The target is an alpha-D-phosphohexomutase alpha/beta/alpha domain-containing protein from the Patescibacteria group, possibly just one domain of it: MPIYMRKDLASRKMVFKGYDIRGTYPDQINEELVEEVSRALIKKVFGKGKVVVGHDVRKSSPQLYKAVLGALKALEGVEVLEVGLMTTPMLAFLIKDTNAVGGICITASHNPKEYNGLKMIKGGEDLKVVGGKEIYELMR

The starting binder is an antibody Fv: VH: QVQLQESGPGLVKPSQTLSLTCSFSGFSEPISSISAGWIRQPSGKGLEWLAYILSGDVKRYNPSLKSRLTISKDTSKNQVSLKITSVTAADTAVYFCARLYGPFFDYWGQGTLVTVSS VL: DIQMTQSTSSLSASVGDRVTITCRASQRISKNLAWYQQKPGKAVKLLIYYASYLQSGVPSRFSGSGSGTDYTLTISSLQQEDFATYFCQQAYRTPFTFGQGTKLEIK

Backbone model:
Amino acid sequence: MPIYMRKDLASRKMVFKGYDIRGTYPDQINEELVEEVSRALIKKVFGKGKVVVGHDVRKSSPQLYKAVLGALKALEGVEVLEVGLMTTPMLAFLIKDTNAVGGICITASHNPKEYNGLKMIKGGEDLKVVGGKEIYELMR
Amino acid sequence: QVQLQESGPGLVKPSQTLSLTCSFSGFSEPISSISAGWIRQPSGKGLEWLAYILSGDVKRYNPSLKSRLTISKDTSKNQVSLKITSVTAADTAVYFCARLYGPFFDYWGQGTLVTVSS
Amino acid sequence: DIQMTQSTSSLSASVGDRVTITCRASQRISKNLAWYQQKPGKAVKLLIYYASYLQSGVPSRFSGSGSGTDYTLTISSLQQEDFATYFCQQAYRTPFTFGQGTKLEIK
Repeated sequence: MPIYMRKDLASRKMVFKGYDIRGTYPDQINEELVEEVSRALIKKVFGKGKVVVGHDVRKSSPQLYKAVLGALKALEGVEVLEVGLMTTPMLAFLIKDTNAVGGICITASHNPKEYNGLKMIKGGEDLKVVGGKEIYELMR
Repeated sequence: QVQLQESGPGLVKPSQTLSLTCSFSGFSEPISSISAGWIRQPSGKGLEWLAYILSGDVKRYNPSLKSRLTISKDTSKNQVSLKITSVTAADTAVYFCARLYGPFFDYWGQGTLVTVSS
Repeated sequence: DIQMTQSTSSLSASVGDRVTITCRASQRISKNLAWYQQKPGKAVKLLIYYASYLQSGVPSRFSGSGSGTDYTLTISSLQQEDFATYFCQQAYRTPFTFGQGTKLEIK
């Protein structure tokens, strides 16, 4: 593991929350972070397969969405299901209906408009929310 | 301003292929990032979902119409299309396109009437 | 396939009335339900998604509730523009299915 990735990750620890990842764009949540998290989700949580990706209406969401798509499409064995605009309740339906291994929604739900983040759900027989603190520990 | 507009032939003879086009305008995102679907309503009857296409070209069809349906996107024209082969009078309906926002349809076109008749 | 039943096909009401429209699913759909409004010559409008969330731009006199198999749309004080046909849709699994509709008419 490159030494700079460990130090960079620790300085961003505050965005990894109990149920998701959230912070201000671009200071706390940015394209580099969501790319790193996306790759870690495949490697450590979802495995290879179909991944559902969508985003909300926030101004920063298109840039973060494009970054997540780019990171996932570069990985072997990953088929990205590009939903585009997606409400928060919709991620679980699409994961089930398409038999995806997981899904990512770029959103900060009810936070001020300067915020953004990631909501992450693992597919399977029972769907599981992936906590921000959970993925942080796996990325260390 | 966000708009969806259906375009269709109006009248189609039995056994022919029905072709429908939905044009998207006023969206800040390209059609490649938009998921869409088709719903129809026969006169005096309820709504019937036909198909959807996700941003990444993942497609799902109502199994009641089996392999008669083909949904597609043309990103250069900002259009989503639906084809229904081997039509009969039972395919007479108003056809709607709509944006799929999760599993809900948040923007609809006004619909276009297609009549299948000899 | 999940069947959606709107037992009332037509309702008569007056401006100012409180109206409740019901929808029943043939199995549990875990609040994956939307309500739509249809008027002749106009685009269909999404009113309520996920059983109880109000779509942006929809007046607050509209509300939704329910769980499991039983869901309701309520209009607290009817306005002239609310006379329309109302459909529910389950969003739990494909094929998406709709109720047959409830037409709300002037008494």

The site centers on target residues Leu81 to Leu94. A strand (Leu81, Glu82) leads through a loop (Val83, Gly84, Leu85, Met86, Thr87) into a helix bearing Pro89, Met90, Phe93 and Leu94. Target Val57, Pro62 and Tyr65 complete this largely hydrophobic surface. Numbering is sequential along each chain and follows no antibody scheme.

All structures and changes in binding here are computed, not measured. Each step is compared with the parent sequence, meaning the best design up to that point.

Step 1 is heavy-chain p.Gly102Tyr, in CDR-H3, where the glycine only grazes target Leu85 and Met90. What this swap produces is tighter predicted binding, and the variant becomes the parent sequence. The tyrosine packs against target Val83, Met86, Met90 and Leu94, while its backbone hydrogen-bonds with Leu85 and Thr87. A large ring plausibly covers a greasy patch that glycine cannot.

The pose also shifts. Heavy-chain Glu29, Ser55 and Tyr101 gain contacts with target Pro62, Tyr65 and Val57, respectively. Heavy-chain Tyr52 and Arg60 each lose a hydrogen bond to target Asp97, and Ser55 loses one to the backbone of target Val83.

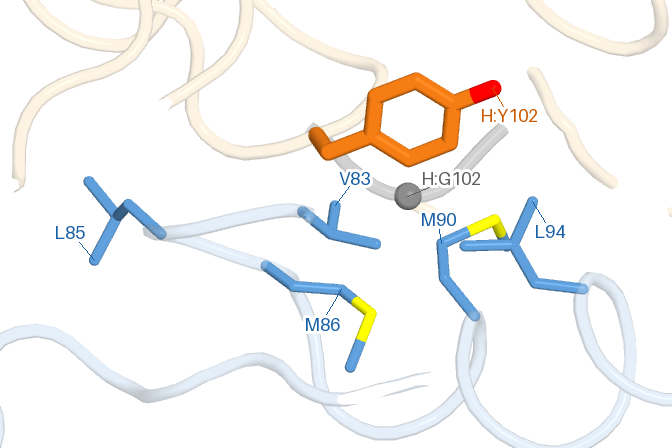
Heavy-chain p.Gly102Tyr, with the old residue in gray, the new one in orange, and target Val83, Leu85, Met86, Met90 and Leu94 in blue. In every panel, a dashed line is a polar contact in that particular model; the discussion ignores those that don't recur across predictions.

Step 2 pairs heavy-chain p.Glu29Asp in CDR-H1 with heavy-chain p.Leu100His in CDR-H3. The glutamate rests on target Pro62, and the leucine brushes target Leu85. In this variant, the binder's predicted hold on the target is weaker, so the parent sequence stays. Both new residues keep the old contacts, which leaves the loss unexplained and neither swap singled out.

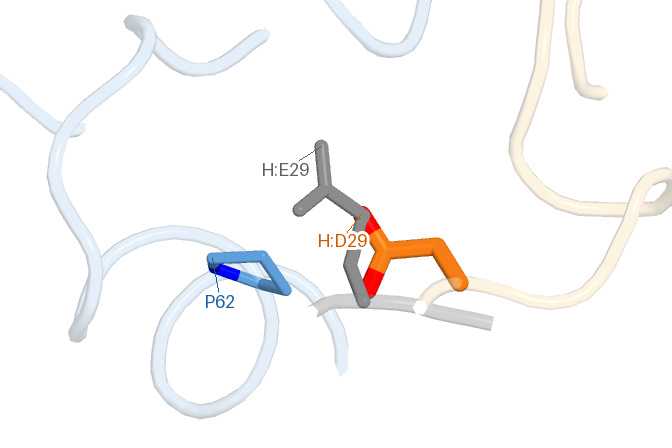
Heavy-chain p.Glu29Asp beside target Pro62.

Step 3 is heavy-chain p.Gly56Arg, in CDR-H2. The glycine shares a backbone-to-backbone hydrogen bond with target Glu82. Modeling suggests that this swap greatly loosens binding relative to the parent sequence, and it is dropped. The variant cannot be placed reliably, so its contacts are unknown. Perhaps the close approach to the strand leaves no room for a side chain, or the loop needs backbone angles that glycine adopts most easily.

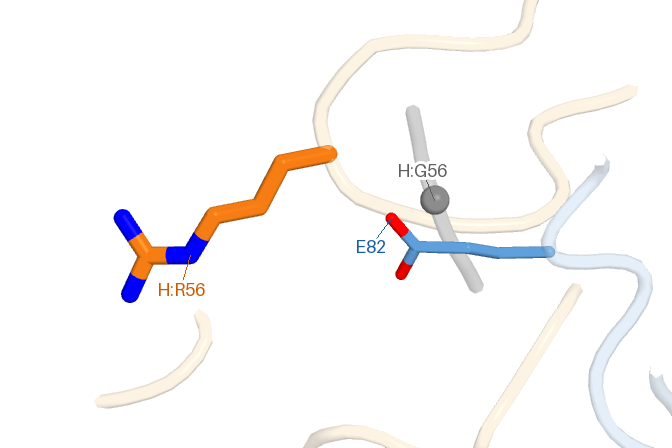
Heavy-chain p.Gly56Arg laid onto the parent sequence's pose, with target Glu82.

Step 4 is heavy-chain p.Ser55Glu, next door in CDR-H2, where the serine hydrogen-bonds to target Tyr65. The predicted result is essentially unaltered binding, and the parent sequence is retained. The glutamate lies against target Tyr65 and Gly84, while heavy-chain Glu29 loses touch with target Pro62. The new packing may roughly repay the lost interactions, suggesting that this hydrogen bond is replaceable.

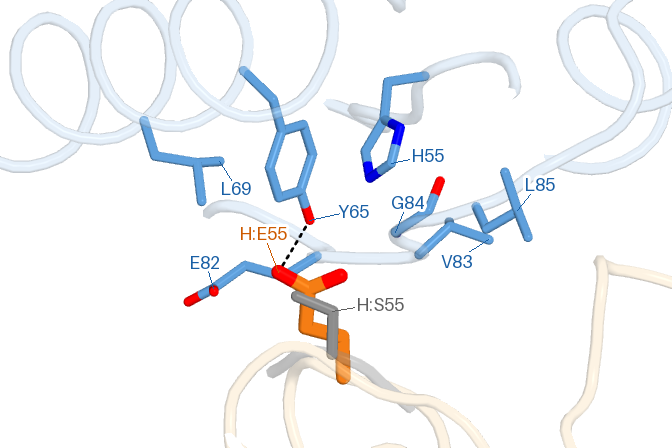
Heavy-chain p.Ser55Glu among target residues including Tyr65, Glu82, Val83 and Gly84.

Step 5 combines heavy-chain p.Tyr102Gly with light-chain p.Arg93Ser in CDR-L3. The tyrosine covers target Val83, Met86, Met90 and Leu94, whereas the arginine has no consistent partner on the target. With both swaps, the binder's hold is predicted to be far weaker, and neither is kept. No dependable pose emerges. Removing the ring is the likelier cause, given its contacts, but this pair cannot separate the two effects.

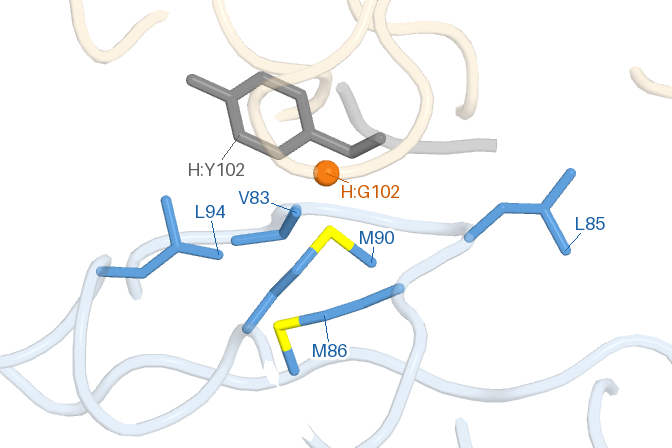
Heavy-chain p.Tyr102Gly with target Val83, Leu85, Met86, Met90 and Leu94.

Step 6 is light-chain p.Tyr53Ile, in CDR-L2, where the tyrosine makes glancing contact with target Pro89. The modeled complex suggests that the swap leaves binding about where it is, so the parent sequence stands. The isoleucine makes no lasting contact with the target, and the ring's light touch on the proline is apparently worth little.

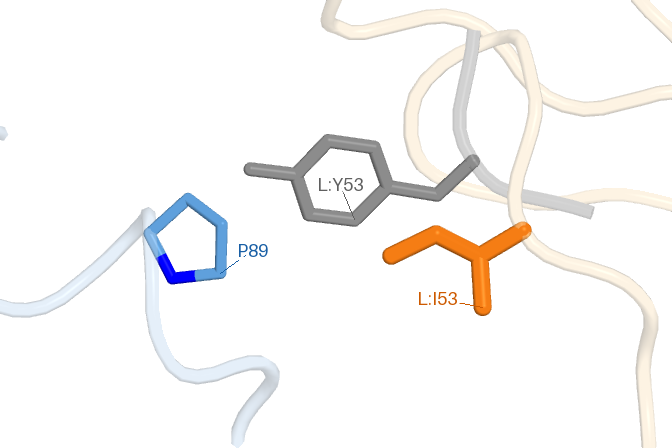
Light-chain p.Tyr53Ile with target Pro89.

Step 7 is light-chain p.Asn32Glu, in CDR-L1. The asparagine just reaches Met90 and Phe93 on the target helix. What the swap produces is much weaker predicted binding, and it is set aside. There is no trustworthy pose to inspect, but a longer, charged side chain beside two hydrophobic residues could have to shed water without gaining a partner. A position with little contact can still be sensitive to what goes there.

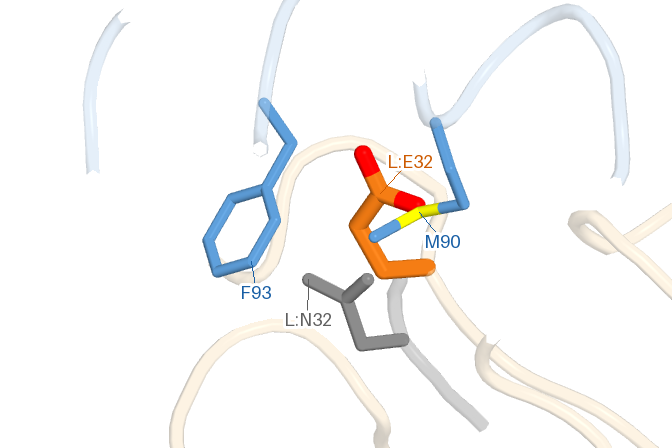
Light-chain p.Asn32Glu with target Met90 and Phe93.

Step 8 makes two light-chain swaps, p.Tyr50Leu in CDR-L2 and p.Tyr92Asn in CDR-L3. Tyr50 sits against target Pro89, and Tyr92 skims target Phe93. In this variant, the binder's computed hold is stronger, and both swaps enter the parent sequence. Leu50 packs against target Thr87 as well as Pro89, while Asn92 still only skims Phe93. The smaller residue at position 50 may fit better where the target loop meets the helix, although neither swap can be credited alone.

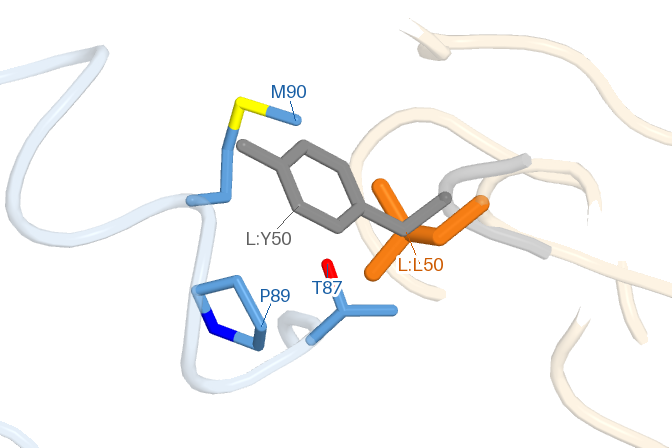
Light-chain p.Tyr50Leu with target Thr87, Pro89 and Met90.

Step 9 is heavy-chain p.Arg99Leu, at the base of CDR-H3, where the arginine leans on target Leu85. Modeling indicates that the swap loosens binding sharply, so the arginine stays. The variant's placement is uncertain. Leucine might seem a natural partner for another leucine, but it lacks arginine's reach and the polar end that could help shape CDR-H3.

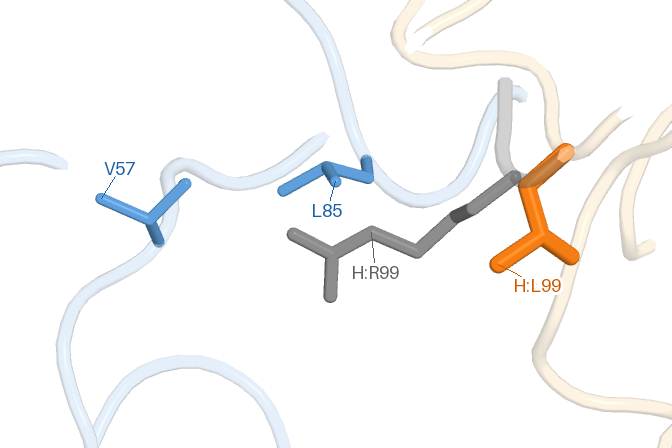
Heavy-chain p.Arg99Leu with target Val57 and Leu85.

Step 10 changes two heavy-chain neighbors, p.Ser55His and p.Gly56Asp. The serine hydrogen-bonds to target Tyr65, and the glycine pairs with the backbone of target Glu82. Together the swaps produce far weaker predicted binding, and neither carries forward. No convincing pose is found. Both a positive and a negative replacement for Gly56 now accompany large losses, which fits a problem of space or backbone shape, though His55 may contribute here.

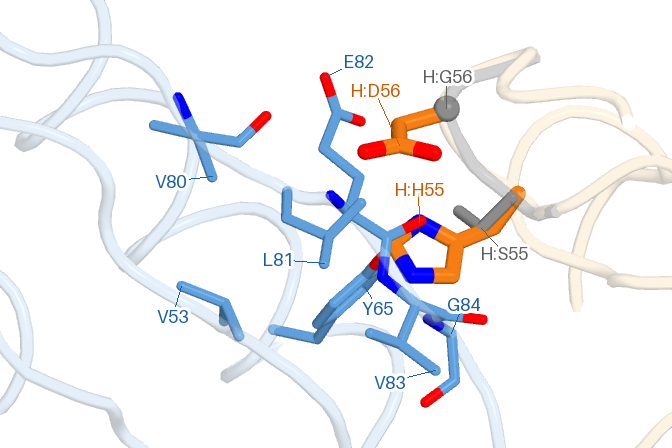
Heavy-chain p.Ser55His and p.Gly56Asp laid onto the parent sequence's pose, with target residues including Tyr65, Leu81 and Glu82.

Step 11 is light-chain p.Leu50His, replacing the leucine that contacts target Thr87 and Pro89. In the histidine variant, the binder's predicted hold is stronger, and this becomes the parent sequence. His50 keeps both contacts, adds packing against target Met90 and hydrogen-bonds to Thr87. Its compact, polar ring probably suits a spot where a threonine sits among nonpolar neighbors, since it can both pack and offer a hydrogen bond that leucine's side chain cannot.

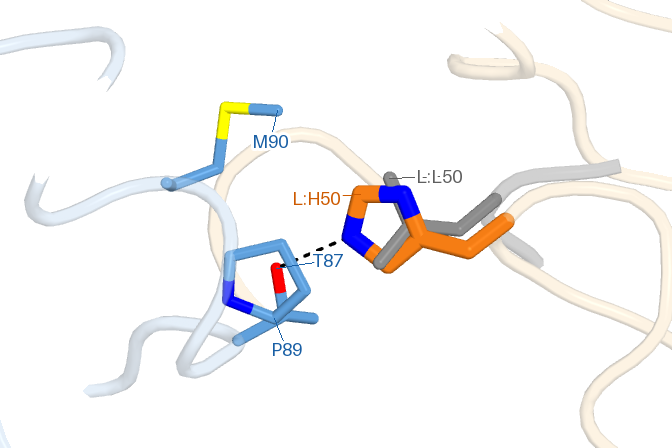
Light-chain p.Leu50His with target Thr87, Pro89 and Met90.

Step 12 is heavy-chain p.Ser55Gly. In the current parent sequence, the serine both hydrogen-bonds to target Tyr65 and packs against it. The modeled complex suggests that the swap loosens binding, so the serine remains. Glycine loses Tyr65 and makes only faint contact with target Glu82 and Val83. Taken with the tolerated glutamate, this suggests that position 55 benefits from a side chain that engages Tyr65, whether by packing or by hydrogen bonding.

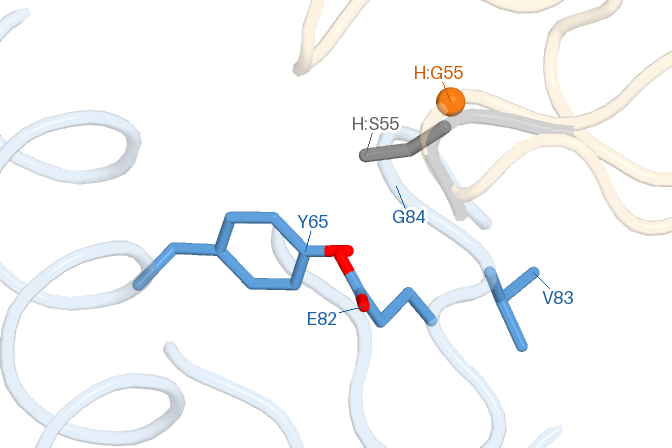
Heavy-chain p.Ser55Gly with target Tyr65, Glu82, Val83 and Gly84.

Step 13 joins heavy-chain p.Leu100Asn to light-chain p.Tyr53Phe. The old residues lightly touch target Leu85 and Pro89, respectively. What the pair produces is weaker predicted binding, and the parent sequence is unchanged. Asn100 still grazes Leu85, and Phe53 has no persistent target contact, so the contacts explain little. Both polar replacements for Leu100 appear in poorer variants, hinting that its hydrophobicity matters, but neither is tested alone.

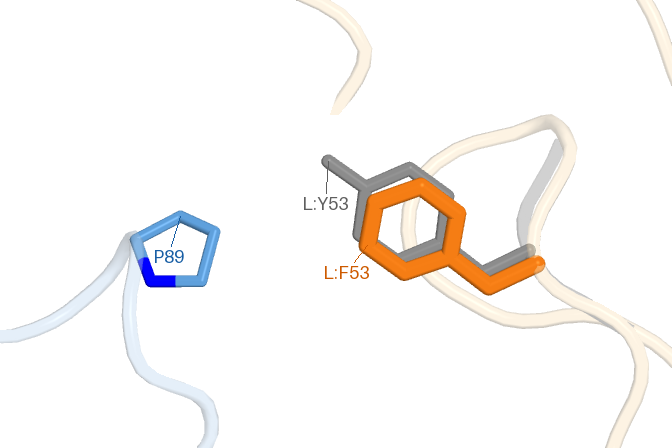
Light-chain p.Tyr53Phe with target Pro89.

Step 14 is heavy-chain p.Pro103Gly, in CDR-H3, where the proline presses against target Met90. In this variant, the binder's hold is expected to be much weaker, and the proline is kept. The model settles on no reliable pose. Exchanging the most constrained residue for the most flexible removes a packing surface and may also unsettle neighboring heavy-chain Tyr102.

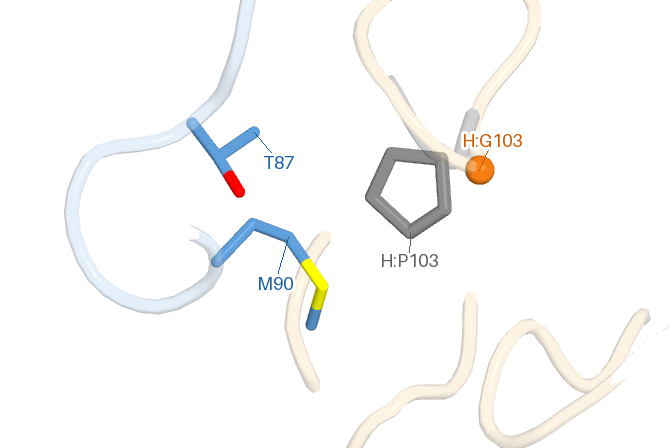
Heavy-chain p.Pro103Gly laid onto the parent sequence's pose, with target Thr87 and Met90.

Step 15 is heavy-chain p.Tyr102Gly by itself. The tyrosine contacts target Val83, Met86, Met90 and Leu94 and makes backbone hydrogen bonds with Leu85 and Thr87. The modeled complex suggests that the swap greatly loosens binding, and it is not adopted. The binder takes a different pose, with the glycine merely brushing target Thr87, Pro89 and Met90. The backbone hydrogen bonds disappear too, even though glycine could form them, so the ring probably holds that backbone in place.

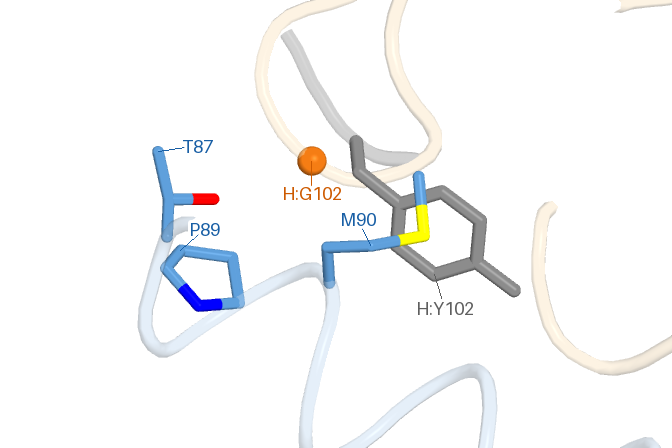
Heavy-chain p.Tyr102Gly, with the old binder laid onto the new pose beside target Thr87, Pro89 and Met90.

Step 16 combines heavy-chain p.Phe104Asp, in CDR-H3, with light-chain p.His50Tyr. The phenylalanine rests on target Thr87, while the histidine hydrogen-bonds to that residue and packs against it, Pro89 and Met90. These swaps produce far weaker predicted binding, and both are discarded. Asp104 hardly reaches Thr87, and Tyr50 retains only Pro89. Losing the hold on Thr87 from both chains is a plausible cause, though each swap's share is unknown.

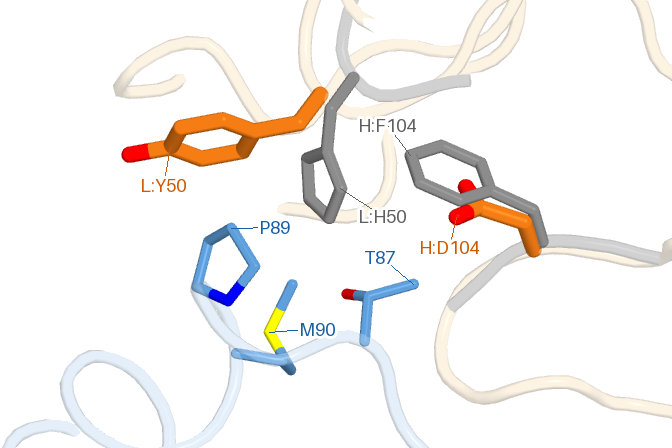
Light-chain p.His50Tyr and heavy-chain p.Phe104Asp with target Thr87, Pro89 and Met90.

The best design overall is the one from step 11, which differs from the start by heavy-chain p.Gly102Tyr and light-chain p.Tyr50His and p.Tyr92Asn. Its predicted binding ranks far above that of the start, and its interface is modeled with confidence.

Its sequence is: VH: QVQLQESGPGLVKPSQTLSLTCSFSGFSEPISSISAGWIRQPSGKGLEWLAYILSGDVKRYNPSLKSRLTISKDTSKNQVSLKITSVTAADTAVYFCARLYYPFFDYWGQGTLVTVSS VL: DIQMTQSTSSLSASVGDRVTITCRASQRISKNLAWYQQKPGKAVKLLIYHASYLQSGVPSRFSGSGSGTDYTLTISSLQQEDFATYFCQQANRTPFTFGQGTKLEIK

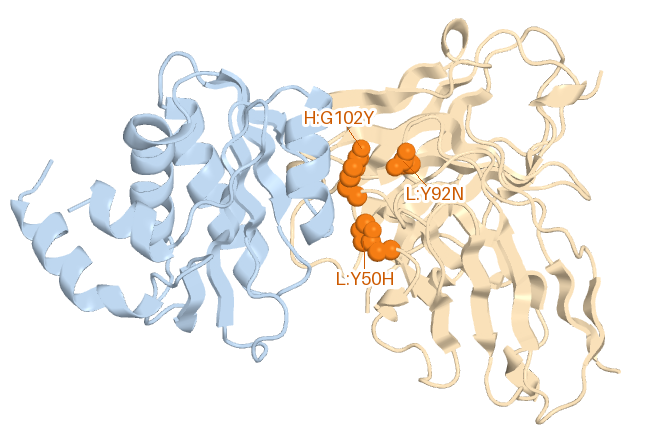
The whole final complex, with the target in pale blue, the binder in pale orange and side chains that differ from the start as orange spheres.

For this target, the predictions favor a CDR-H3 that covers the hydrophobic loop and helix while pairing with the backbone of target Leu85 and Thr87. Its center is a large aromatic residue, heavy-chain Tyr102, supported by rigid Pro103 and the long Arg99. Heavy-chain Tyr101 and Phe104 add aromatic packing, though neither is tested in isolation. In CDR-H2, the predictions favor glycine at position 56 against the target strand and a side chain at 55 that reaches target Tyr65. At light-chain position 50 they prefer histidine, which combines packing with a hydrogen bond to target Thr87, while light-chain position 53 accepts either tyrosine or isoleucine.

They argue against glycine at heavy-chain positions 55, 102 or 103, leucine at heavy-chain 99, a bulky or charged side chain at heavy-chain 56, and glutamate at light-chain 32 beside target Met90 and Phe93. More tentatively, since the evidence comes from paired swaps, they disfavor polar replacements for heavy-chain Leu100 and Phe104.